The starting design was a 63-residue minibinder whose two helices lay against a mostly helical face of the target, the UPF0262 protein PHZ_c2197 from Phenylobacterium zucineum. All structures and outcomes described here were computed, and none was checked by experiment.

Target: MADDARQKHRLQSVELDEESLAAVSRDQEQERQIAIFDLLEDNYFAPEGAEHGPYDLRMGLVENRLVLDVRGPGYERRHILSLSPFRGLIRDYFMICESYYQAIRNSTPAQIEALDMGRRGLHNEASELLQTRLKGKIETDLDTARRLFTLICALHWRG

Starting design: SELERRLAKADDILEFLLRMAERKFVRDLRTKSPAKAERQYEADVRRAEEIYAEIVREILEEQ

Modelled complex:
Amino acid sequence: MADDARQKHRLQSVELDEESLAAVSRDQEQERQIAIFDLLEDNYFAPEGAEHGPYDLRMGLVENRLVLDVRGPGYERRHILSLSPFRGLIRDYFMICESYYQAIRNSTPAQIEALDMGRRGLHNEASELLQTRLKGKIETDLDTARRLFTLICALHWRG
Amino acid sequence: SELERRLAKADDILEFLLRMAERKFVRDLRTKSPAKAERQYEADVRRAEEIYAEIVREILEEQ
């Protein structure tokens, strides 16, 4: 039953609206494409009111609001999501990444495990919040929400 | 199983450390010679693998 829903409701593509996003460095573009690849590899993405997918998603960022333009068979909807509740989580994500850059050389395995615990906690919190904020718009599972959060963070990457 | 879960978590840590090493390597190429950046990348990968091996060793010792 749940497996049937996953087969019916999936993203097949994600494009970024470059008019709403700042020009990016090669490193930033690479991170965005990795996050897109990870999201598309295995996902559950079920827009409210759609009978089935697959879906094409176009993402843009306008004044701290995420714009999700979703297109599928007999379905086309624009969803807007405020990123204000995610501000601290996005900041914490980048702080964790910076900690890992230094930790490879300077940290014990126990310290790396502690950083990993923090990273997992952040992703759990962010994915649950995103799932909640998308309720009534787009249904996702937690793994899909987690990868979507990572992509949202990649949109804010400044190097 | 619990053993499988802990090992999978260790695998995820290694994957993330290797990704961070790659990001740092690409960033280093902007400010360092390729030879220096490569040496630092190789050291970072070796360190990541050492961390992973120690985590796995600890998991297996608790069996």

On the binder's first helix, F16, L17 and M20 gathered around target Y100, while R19, R23, R27 and R30 formed salt bridges with target D38, E31, E98 and D27, respectively. From the second helix, D44 paired with target R105, R47 hydrogen-bonded to the backbone of target I104 and S107, and I51 rested on target P109 and I112. Binder K9, K24 and E58 sat near like charges, target R120, R105 and E113, respectively. Each new design was made from and compared with the parent, the best design up to that point.

Put simply, I13H+I51R was predicted to make the binder stick far less tightly. I13 had leaned on target D116 and I51 on target P109 and I112, and without them the binder could not be placed reliably. Putting polar side chains at two packing positions may have undermined the fit, though neither change was tested alone.

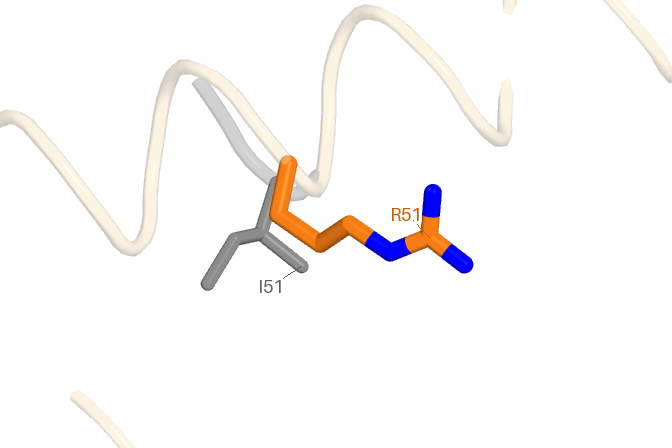
I51R, with the old binder laid onto the new pose, the old side chain gray and the new one orange; target residues are blue in close-ups, but none is near enough to be drawn here. Here and below, any dashes link polar atoms that lie close in one sampled model; a bond that most other predictions lack is treated as absent in the text.

A quick pass on K24L suggested a large gain in predicted binding. Where the lysine had held a positive charge beside target R105, leucine packed against both Y101 and R105. Binder D28 also gained a salt bridge to R105, although K32 now lay near that arginine and R30 lost its bridge to target D27. Trading repulsion for nonpolar contact was the likely benefit, and this design became the parent.

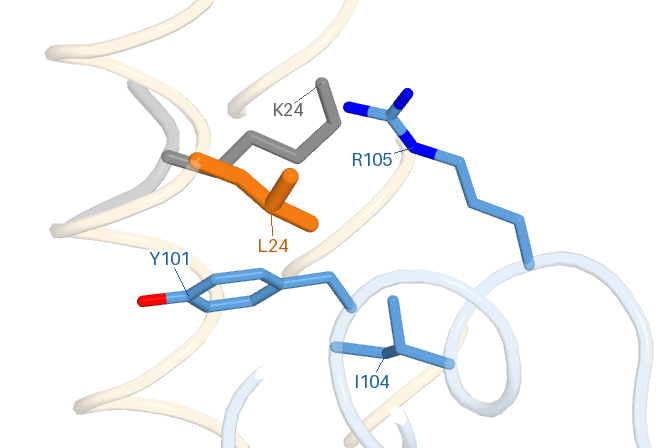
K24L with target Y101, I104 and R105.

Modelled binding under L24F+V26R+D28E+E62S was badly impaired. F24 reached target Y100, Y101 and I104 but left R105, while binder M20 lost its packing against Y100 and Y101, and R23 against Y101. Binder R26 and E28 added hydrogen bonds to target Q30 and Y101, respectively, and position 62 stayed out of contact. The bulky ring may have crowded its neighbours off the tyrosines, but the changes could not be separated here.

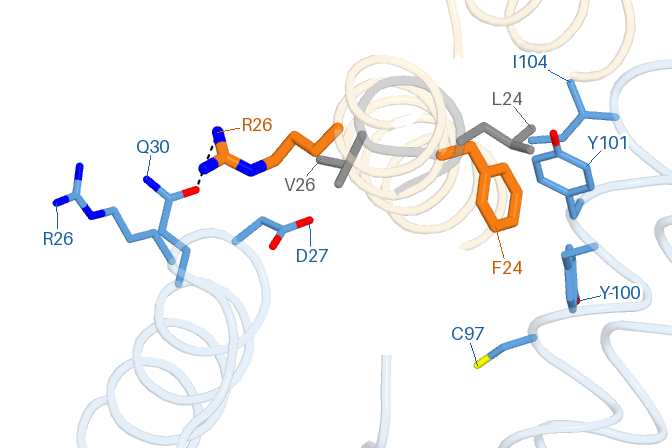
L24F and V26R with target residues including D27, Q30, Y100, Y101 and I104.

Given D44Q, the binder was expected to bind much worse. The aspartate had touched target I104 and R105 and formed a salt bridge with the latter, whereas glutamine kept only I104. Binder L24 and D28 also let go of R105, and D12 lost its bridge to target R120. The negative charge at 44 probably held R105 where other binder residues could reach it.

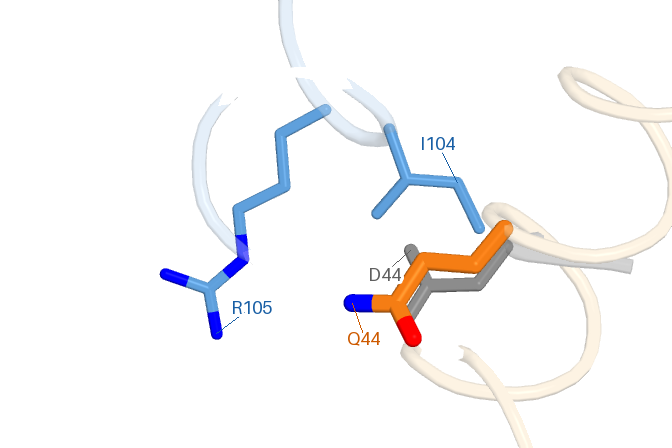
D44Q with target I104 and R105.

Once the binder acquired V26R+D28E, the complex was predicted to be more stable. Valine had merely rested against target D27; arginine kept that contact, formed salt bridges with D27 and E31, and hydrogen-bonded to Q30, a good match for an acidic patch. E28 retained the bridge to target R105. Elsewhere, binder R27 gained a hydrogen bond to the backbone of target G159, and L17 slipped off target I104. The pair joined K24L in the parent, which pointed to L24F as the likelier problem in the earlier design containing both changes.

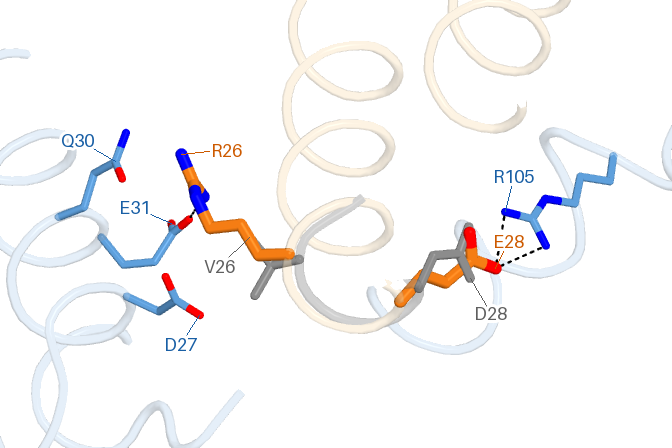
V26R and D28E with target D27, Q30, E31 and R105.

Computed binding strength for M20Q+R26E+R47Y+E54D was far lower than for the parent. M20 had covered target C97, Y100 and Y101, R26 had paired with target D27 and E31, and R47 and E54 had touched target I104 and P109, respectively. The new placement was too uncertain to interpret. A polar group among the tyrosines and an acid facing acids were both plausible causes.

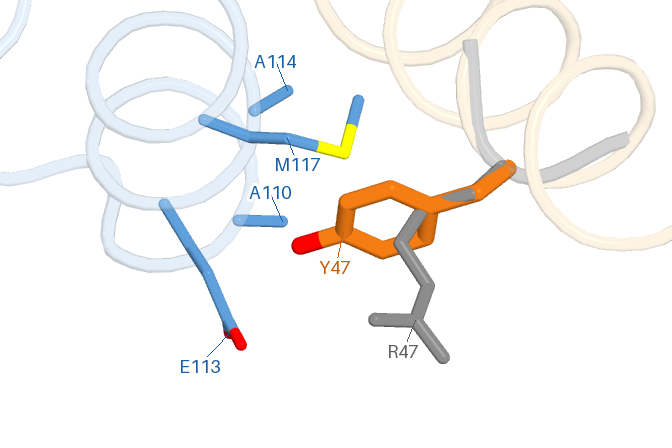
R47Y, with the old binder laid onto the new pose, near target A110, E113, A114 and M117.

In short, R23M+D44L left the binder with a much looser predicted grip. R23 had lain against target Y101 and W157, paired with E31 and hydrogen-bonded to Y93, while D44 had paired with target R105. No dependable arrangement emerged for the new design. Neither nonpolar replacement could form a salt bridge, and D44Q had already suggested that the charge at 44 mattered, so the cost of R23M itself remained unknown.

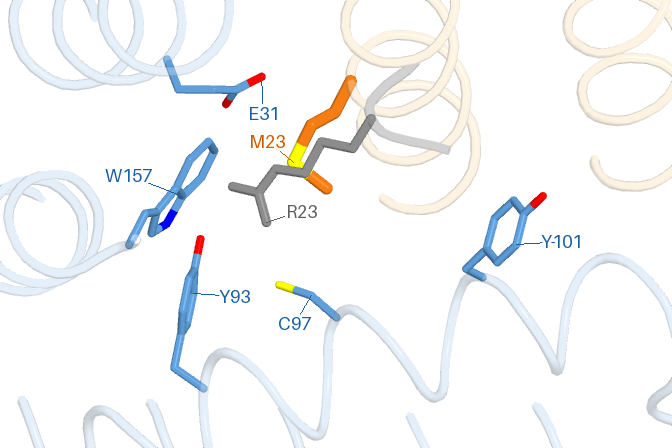
R23M with target E31, Y93, C97, Y101 and W157.

On a quick look, F16W seemed neutral for predicted binding. Tryptophan kept the phenylalanine's contacts with target Y100 and R119 and extended to Y93 and C97. The extra surface brought no evident benefit, and the parent kept F16.

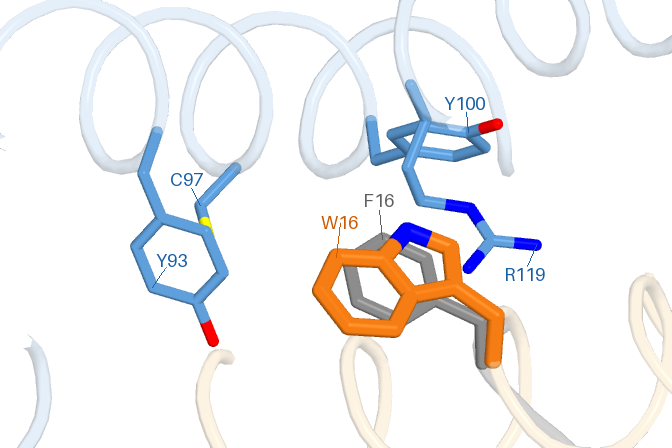
F16W with target Y93, C97, Y100 and R119.

Under K9R, modelled binding was preserved. Like lysine, arginine lay against target R120 and placed a positive charge beside it, so the local chemistry hardly differed. Binder R26 lost its packing against target D27, and the change was not kept.

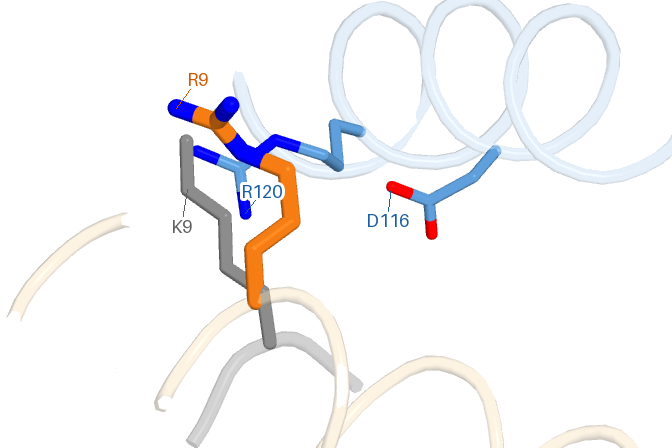
K9R with target D116 and R120.

With K9R+R19E+K32M+R39A, the binder was expected to bind about as well as the parent. R9 again sat against target R120, and positions 32 and 39 had no lasting contact before or after. R19 had touched target I34 in this parent, whereas E19 lay near the like charges of target E31 and D38. The contacts did not explain why that was tolerated, and the parent stood.

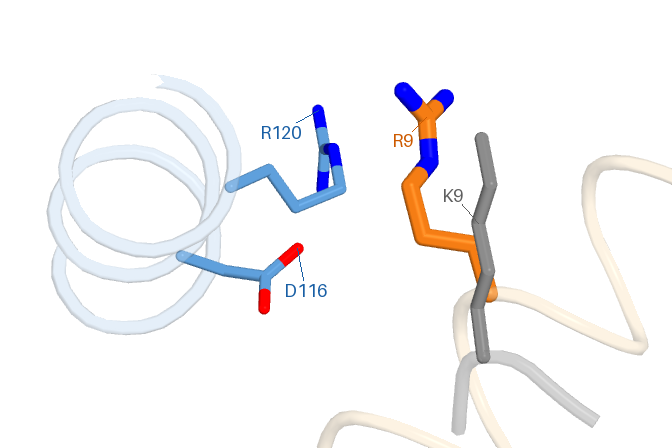
K9R, from the combined design, with target D116 and R120.

When the binder took on F16Y, the computed complex was about as stable as before. Tyrosine met target Y100 and R119 just as phenylalanine had, with no new hydrogen bond to the target from its hydroxyl. The position appeared to accept different aromatic rings, and F16 stayed.

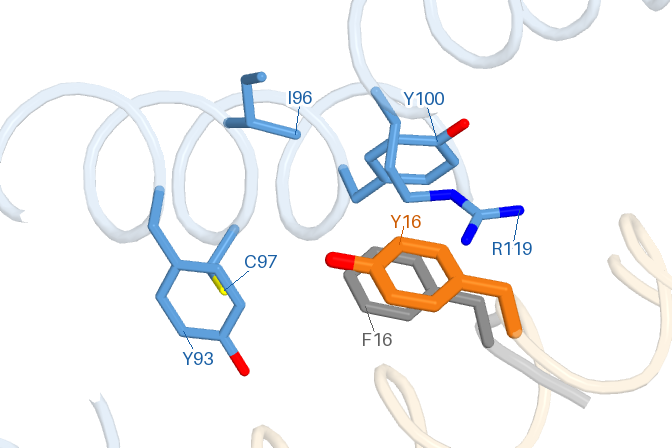
F16Y with target Y93, I96, C97, Y100 and R119.

Predicted binding strength for R26H was roughly level with the parent. Histidine stayed against target D27 but gave up the arginine's salt bridges to D27 and E31 and its hydrogen bond to Q30. Binder R30 gained a hydrogen bond to target S25, which may have compensated, or the bridges may have mattered less than they appeared to. The parent retained arginine.

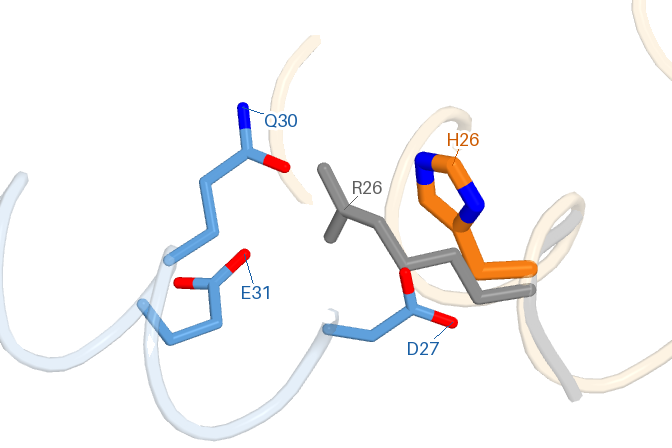
R26H with target D27, Q30 and E31.

Put plainly, K9D+L17Y+R30Y+E58K made the modelled binder hold on far less tightly. D9 and K58 turned like-charge pairings into salt bridges with target R120 and E113, respectively, and position 30 still only grazed the target. Unlike leucine, Y17 missed target Y100, instead meeting I104 and its backbone while keeping I112, and binder D44 lost its packing against I104. Disruption around position 17 may have outweighed the new charge pairs, though no design isolated it.

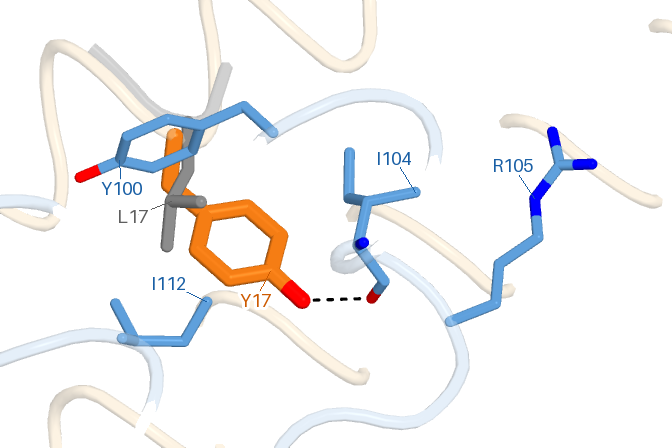
L17Y with target Y100, I104, R105 and I112.

A pass over K9R+F16H+E22Y+E58R indicated that it helped predicted binding. R58 formed a salt bridge with target E113, where glutamate had set acid against acid. H16 kept the contacts with target Y100 and R119, R9 remained near target R120, and Y22 just brushed target Q30 from a position previously out of contact. The charge reversal at 58 was a plausible contributor, but it was not isolated, and a similar bridge had not rescued the preceding design. All four changes passed into the parent.

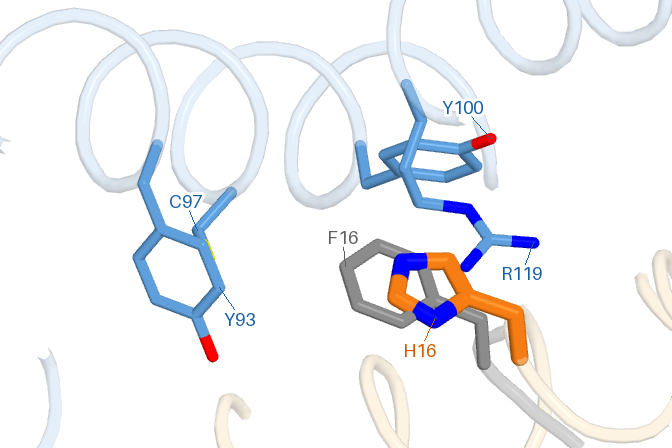
F16H with target Y93, C97, Y100 and R119.

Computed binding under H16W+E54W was impaired. W16 added target Y93 and C97 to the histidine's contacts, and W54 rested on target P109 as glutamate had. Binder Y22 and R26 gained hydrogen bonds to target Q30, but R47 lost its bond to the backbone of target I104. Since tryptophan at 16 had been neutral in an earlier parent, bulk at 54 disturbing the second helix seemed the likelier cause. Neither change was kept.

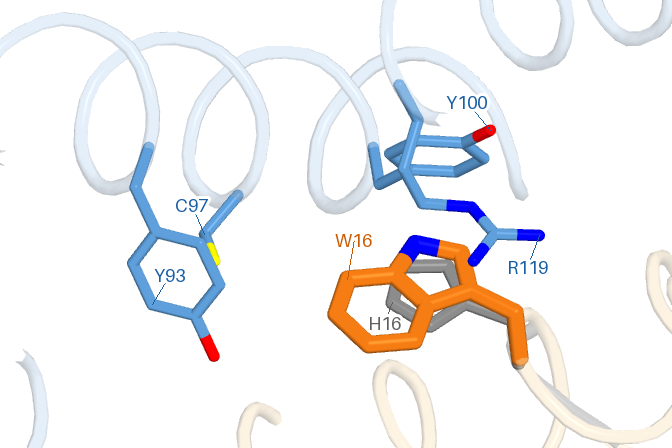
H16W with target Y93, C97, Y100 and R119.

The best design overall carried K9R+F16H+E22Y+K24L+V26R+D28E+E58R. It was predicted to bind far better than the starting design, with a confidently modelled interface.

Final design: SELERRLARADDILEHLLRMAYRLFRRELRTKSPAKAERQYEADVRRAEEIYAEIVRRILEEQ

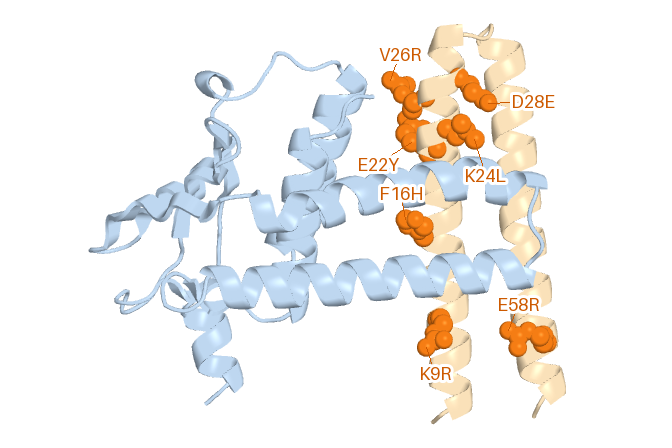
The whole final complex, with the target pale blue, the binder pale orange and the side chains that differ from the start as orange spheres.

The predictions favored a nonpolar centre, with binder L17, M20 and L24 covering target Y100 and Y101 and I51 resting on target P109 and I112. Beside it, position 16 accepted phenylalanine, tyrosine or tryptophan, and ended as histidine. The clearest preferences lay around target R105: leucine over lysine at binder position 24 and aspartate over glutamine at 44, with an acid at 28 also pairing with the arginine. Around this centre, the best design set arginines at 19, 23, 26, 27 and 58 against target D38, E31, D27, E98 and E113, respectively, and used R47 to hold the target backbone, although 19 and 26 tolerated substitution. The predictions argued against removing the charge at 44 and, less certainly because the changes came in groups, against large rings at 17, 24 or 54 and polar side chains at 13, 20 or 51. Added contacts alone were no guarantee of better predicted binding.